Mutating a minibinder against 5-formyltetrahydrofolate cyclo-ligase

Target, 5-formyltetrahydrofolate cyclo-ligase from Sutterellaceae: MDKKLLRKELLAVRQEIAATRPEAAKELARNIVGWLEANPQFSSVGLYYPIQSEPDLMEALGAWQSEKPGRMLALPVVMKGKMGYYQWTPGVEMVESGFHIMVPKEKIPVVPQVLLAPCIGFSDIGCRLGYGAGWFDRTLPTIKPAPVTVAVSYEACNATGRLEAEPHDILLQWIATERDVRPAAKL

Starting binder: MKKVPLYPVHRDGIPQVVEVPLSEIKRDMTIEEIIELLKKHGGVDEQVIKNSFELVKKKIKSLDFNN

All structures and binding outcomes here are computed predictions, not measurements.

Round 1. What does Q16E, in the binder's second strand, do to the starting design?

Result: It gives a better predicted binder. The starting design has no reliable placement on the target, whereas the mutant settles with E16 against target V78. Glutamate and glutamine are similar in size, so charge may matter, though touching a valine does not explain why. The mutant becomes the parent sequence, the best so far and the base for further mutations.

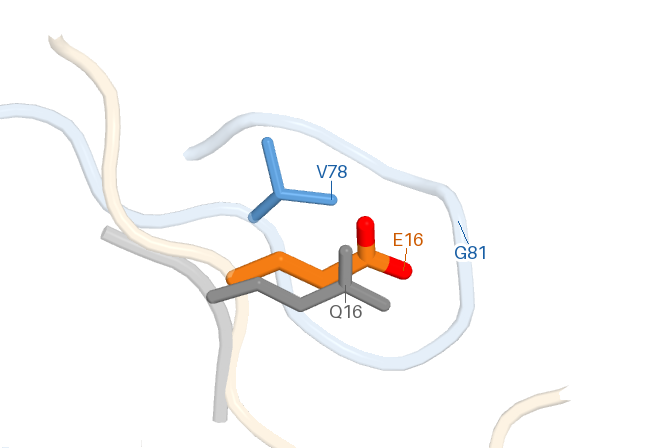
Q16E with target V78 and G81, showing the old side chain in gray, the new in orange and target residues in blue. Here and below, any dashes link polar atoms that lie close in one sampled model; the text goes by what most predictions agree on, which may be fewer bonds.

Round 2. How does S52A, in the binder's second helix, compare with the parent sequence?

Result: The modelled interaction gets much weaker. S52 only grazes target G98 and F99, yet with alanine the binder cannot be placed reliably. The serine hydroxyl may support the binder's local structure. S52 stays.

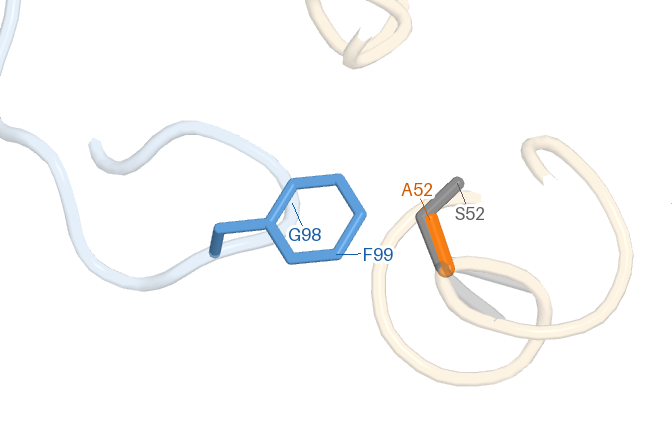
S52A laid onto the parent's pose, with target G98 and F99.

Round 3. What follows from H10R+G13A+V17I, across the binder's two strands?

Result: A large predicted loss follows, and the binding mode becomes uncertain. In the parent, H10 rests on target F99 and I101, G13 brushes target I51 and I101, and V17 lies against target M79 while hydrogen bonding backbone to backbone with V78. Larger side chains may crowd this fit, but none is tested alone. The set is dropped.

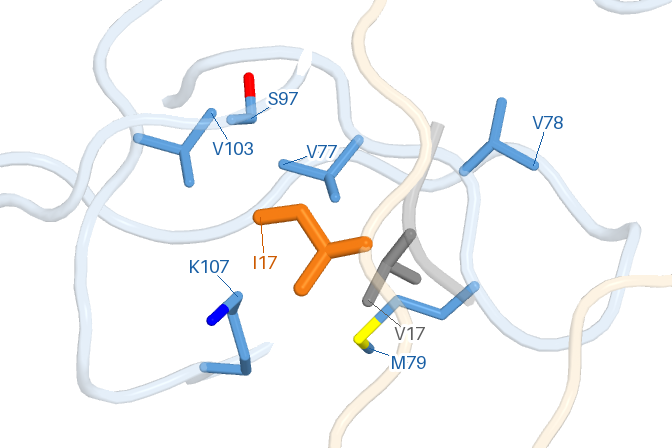
V17I with nearby target residues, including V78 and M79.

Round 4. How does the binder fare with P8L+G42E, in its first strand and a loop?

Result: The modelled interaction gets stronger. Neither position touches the target consistently, before or after. Elsewhere, binder L55 takes over from N51 against target F99, binder Y7 loses its backbone hydrogen bond to target G98, and binder I14 leaves target V77. Replacing proline and glycine changes backbone flexibility, so the benefit may be indirect. Both mutations carry forward.

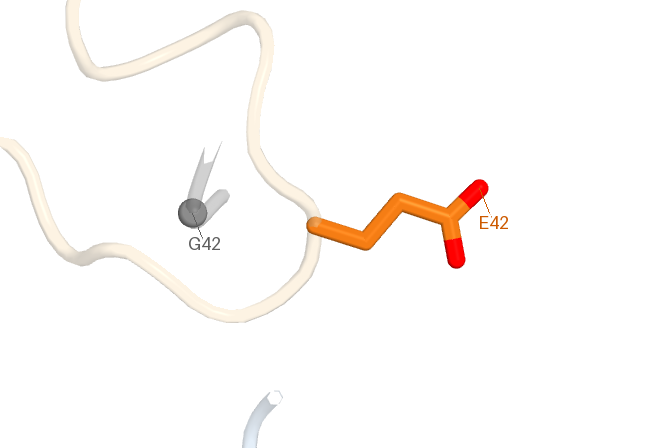
G42E, with the old binder laid onto the new pose and no target residue near enough to draw.

Round 5. What happens with I14L+E16M+V17E, all in the binder's second strand?

Result: This is a far poorer predicted binder, with no dependable pose. The parent sets I14 against target P76 and M83, E16 against V78, and V17 against M79. Losing two β-branched residues, which suit strands, and putting a charge beside methionine could both hurt, as could losing E16. The parent is kept.

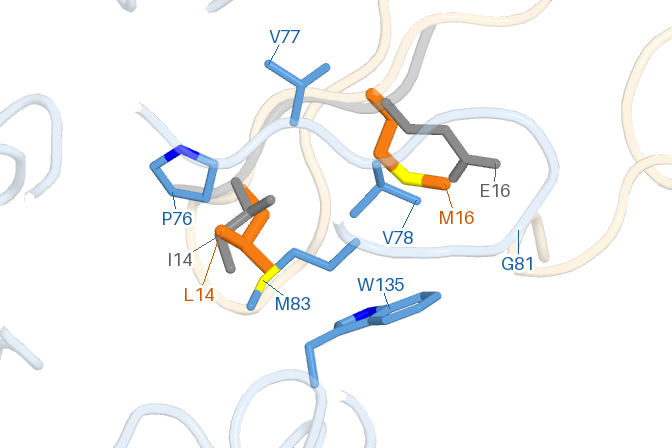
I14L and E16M with target residues including P76, V78 and M83.

Round 6. What is the effect of E16Y on the binder?

Result: Predicted binding weakens sharply. The contact of E16 with target V78 gives way to an uncertain pose. An aromatic ring might seem a good partner for valine, but its bulk or the lost charge apparently outweighs that. E16 stays.

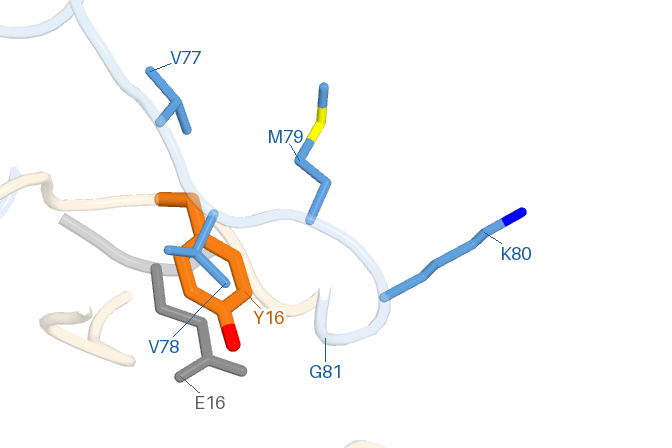
E16Y laid onto the parent's pose, with target V77 through G81.

Round 7. How does D12G, in the turn between the binder's strands, fare?

Result: It brings a large predicted loss. D12 sits against target Y131 and A133, while the glycine mutant finds no clear placement. Removing the side chain gives up that contact and may loosen the turn. D12 is retained.

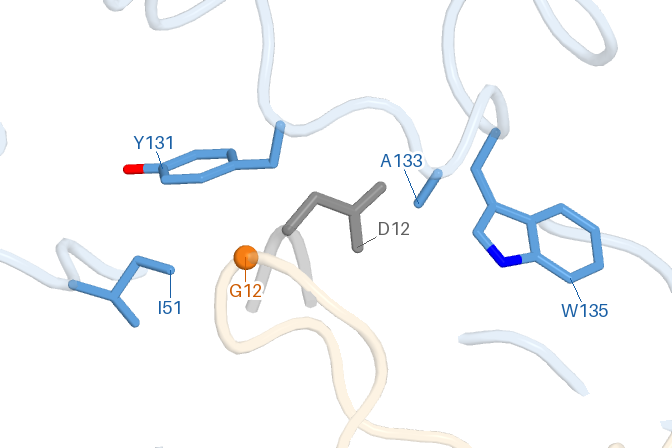
D12G laid onto the parent's pose, with target I51, Y131, A133 and W135.

Round 8. What does R11Y+G13I+I14S do in and just after that turn?

Result: The modelled interaction becomes far weaker, and the pose is unresolved. Binder R11 only skims target I51, Q52 and Y131, and G13 is similarly peripheral, but I14 supplies hydrophobic contact with target P76 and M83. Serine would forfeit much of that, and isoleucine at 13 might strain the turn. The causes cannot be separated, and all three are discarded.

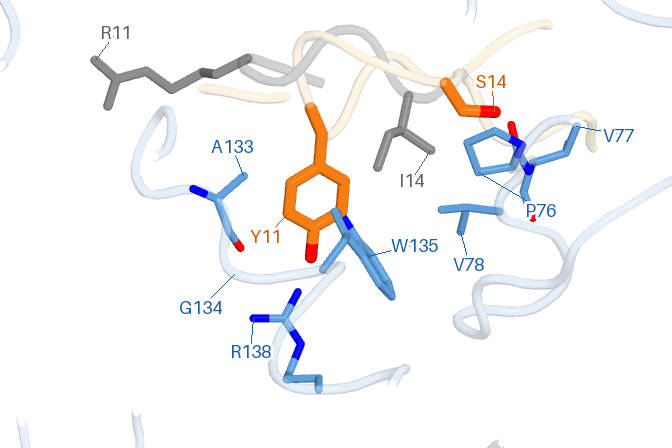
R11Y and I14S laid onto the parent's pose, with target residues including P76, A133 and W135.

Round 9. What comes of D12Q in the binder's turn?

Result: The mutant is a much poorer predicted binder and cannot be positioned with confidence. Glutamine is polar, but longer than aspartate and uncharged. Together with D12G, this suggests that the spot beside target Y131 and A133, or the turn itself, prefers a short acidic residue. The parent stands.

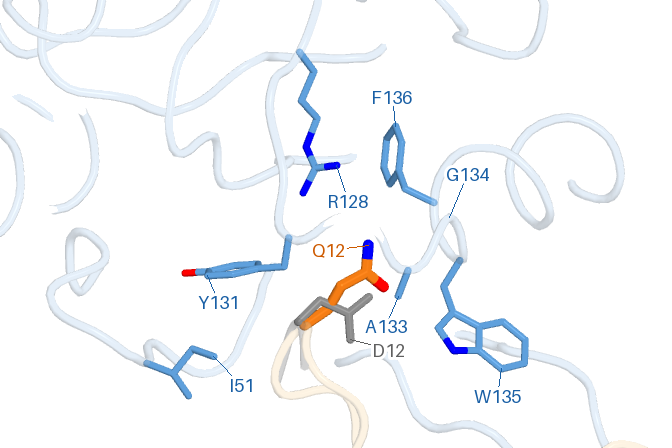
D12Q with target residues including R128, Y131 and A133.

Round 10. How does the binder respond to Y7I+D12L+I14W?

Result: The predicted loss is large, with no trustworthy pose. Binder Y7 covers target V95, S97 and V103 and hydrogen bonds to K107, which an isoleucine side chain cannot do. D12 is replaced again, and tryptophan may be too big for I14's place by target P76 and M83. Any of these could be responsible, and none is kept.

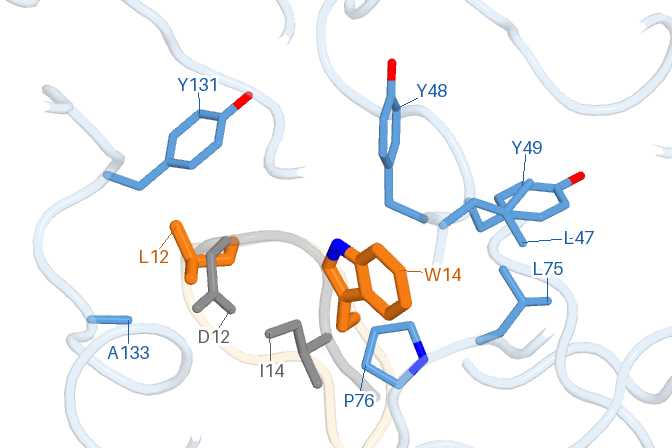
I14W and D12L laid onto the parent's pose, with target residues including P76, Y131 and A133.

Round 11. What does L8E change in the binder's first strand?

Result: It makes the modelled interaction much weaker and leaves the placement in doubt. L8 has no lasting target contact, so contacts do not explain this. Since proline and leucine both allow a pose, the binder's own fold may want a nonpolar residue here. L8 stays.

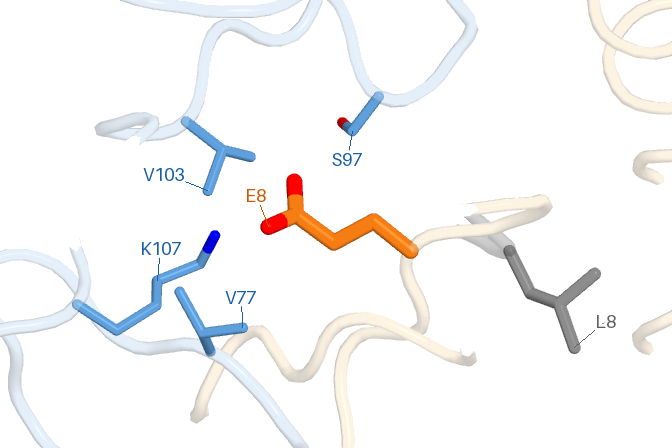
L8E laid onto the parent's pose, with target V77, S97, V103 and K107.

Round 12. How does the binder fare with E16S?

Result: A far poorer predicted binder emerges, lacking a settled pose. Serine may be too short to cover target V78, but size alone cannot be the rule, because glutamine and tyrosine also fare worse than glutamate. Length and charge probably both count. E16 remains.

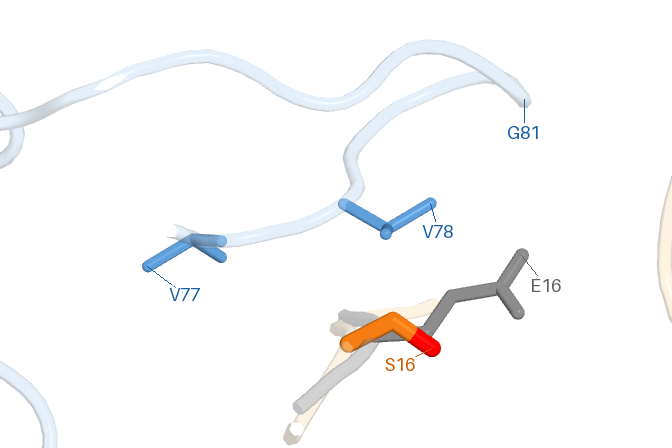
E16S laid onto the parent's pose, with target V77, V78 and G81.

Round 13. What is the effect of R11H+L55I, in the binder's turn and second helix?

Result: Predicted binding is essentially unchanged. Where R11 makes only glancing contact, H11 hydrogen bonds to the backbone of target Y131 and lies against Y131 and A133. Binder V9 also gains target S97. However, I55 keeps only target G98, while L55 reaches F99 too. These shifts may cancel, and the parent is kept.

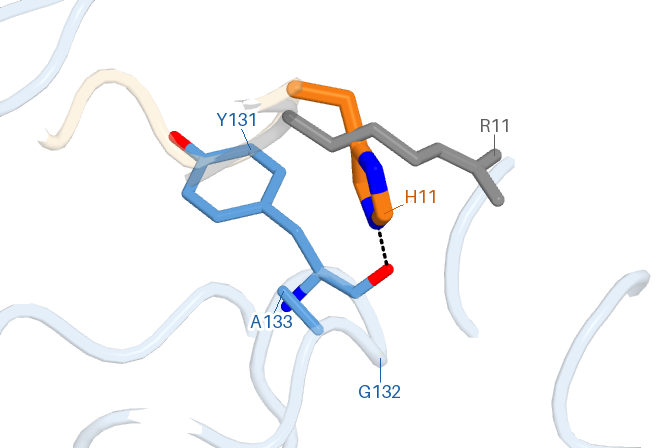
R11H with target Y131, G132 and A133.

Round 14. What happens with I49K, in the loop before the binder's second helix?

Result: The modelled interaction gets much stronger. I49 has no persistent target contact, but K49 lies on target F99. Lysine's long, flexible chain can plausibly cover the ring while leaving its charge exposed. The interface also spreads, with binder V9 meeting target S97, V44 meeting W135 and Q47 meeting A133, which suggests that the whole loop seats better. This is the new parent sequence.

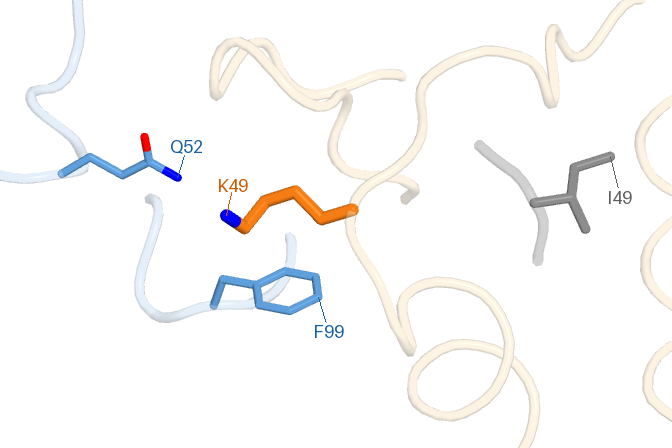
I49K with target Q52 and F99, the old binder laid onto the new pose.

Round 15. What does R11E+D45S+N51E do across the binder's turn, loop and second helix?

Result: It yields a predicted gain. In this parent R11 hydrogen bonds to the backbone of target Y131 and G132, whereas E11 only brushes Y131. Position 45 stays without regular contact, and E51 leans on target F99, which N51 merely grazes. Binder E42 gains a backbone hydrogen bond with target G81, binder V44 also reaches G81, and binder L55 leaves target G98. Closer packing may outweigh the lost bonds, but no single mutation can be credited. All three carry forward.

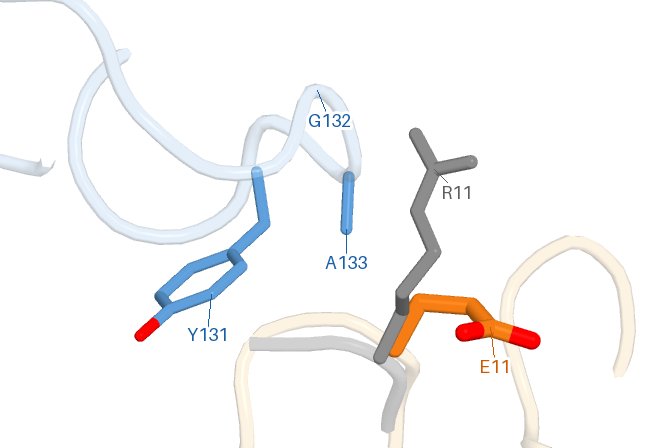
R11E with target Y131, G132 and A133.

Round 16. How does Y7W+D12E+E16D, in the binder's strands and turn, compare with the parent?

Result: It is a much poorer predicted binder, despite a new salt bridge from E12 to target R128. E12 keeps target Y131 and A133, and D16 keeps V78, but W7 lacks tyrosine's contact with target V95 and hydrogen bond to K107. Binder I14 gains target V77 and W135, and P15 gains S97. Meanwhile binder V9 loses target S97, H10 its hydrogen bond to W135, and E42 its contact with K80. The strands may have shifted unfavorably, and the set is rejected.

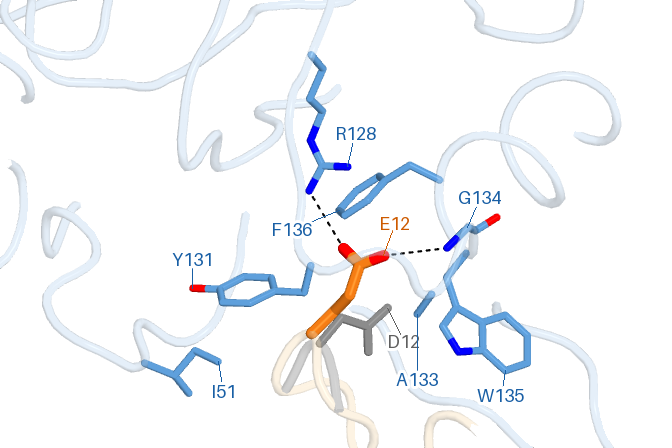
D12E with target residues including R128, Y131 and A133.

The best design comes from round 15 and carries P8L+R11E+Q16E+G42E+D45S+I49K+N51E. It is a far better predicted binder than the start, with a confidently modelled interface.

Final binder: MKKVPLYLVHEDGIPEVVEVPLSEIKRDMTIEEIIELLKKHEGVSEQVKKESFELVKKKIKSLDFNN

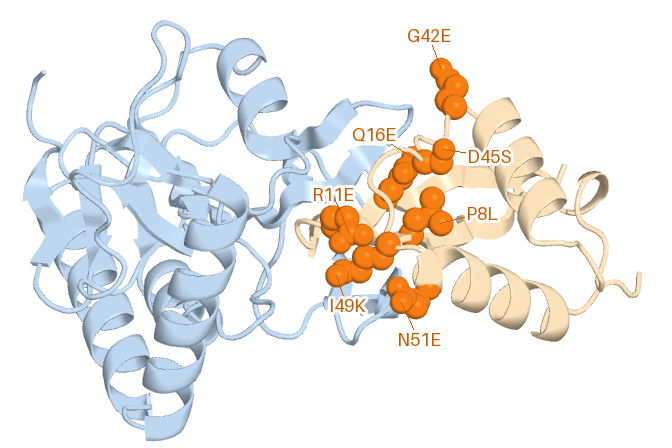
The final complex, with the target pale blue, the binder pale orange and side chains that differ from the start as orange spheres.

The predictions favor a binder strand that pairs with target V78 through the backbones of P15 and V17. Along it, hydrophobic I14 meets target P76 and M83, V17 meets M79, and glutamate is the preferred residue at 16. On the neighboring strand, binder Y7 offers a ring to target V95, S97 and V103 and a hydrogen bond to K107, nonpolar V9 fits target S97, G98, F99 and I101, and H10 packs and hydrogen bonds with target W135. Support for these side chains, apart from E16, comes from contacts and combined mutations only.

The models also favor a short aspartate at binder position 12 beside target Y131 and A133, and long side chains around target F99: K49 above all, with E51 and L55. The binder's loop extends the interface, with E42 on target K80 and G81, V44 on G81 and W135, and Q47 on A133.

In the binder, the predictions argue against glycine or glutamine at 12, glutamine, tyrosine or serine at 16, glutamate at 8 and alanine at 52. The last two show that residues with little or no target contact can still matter.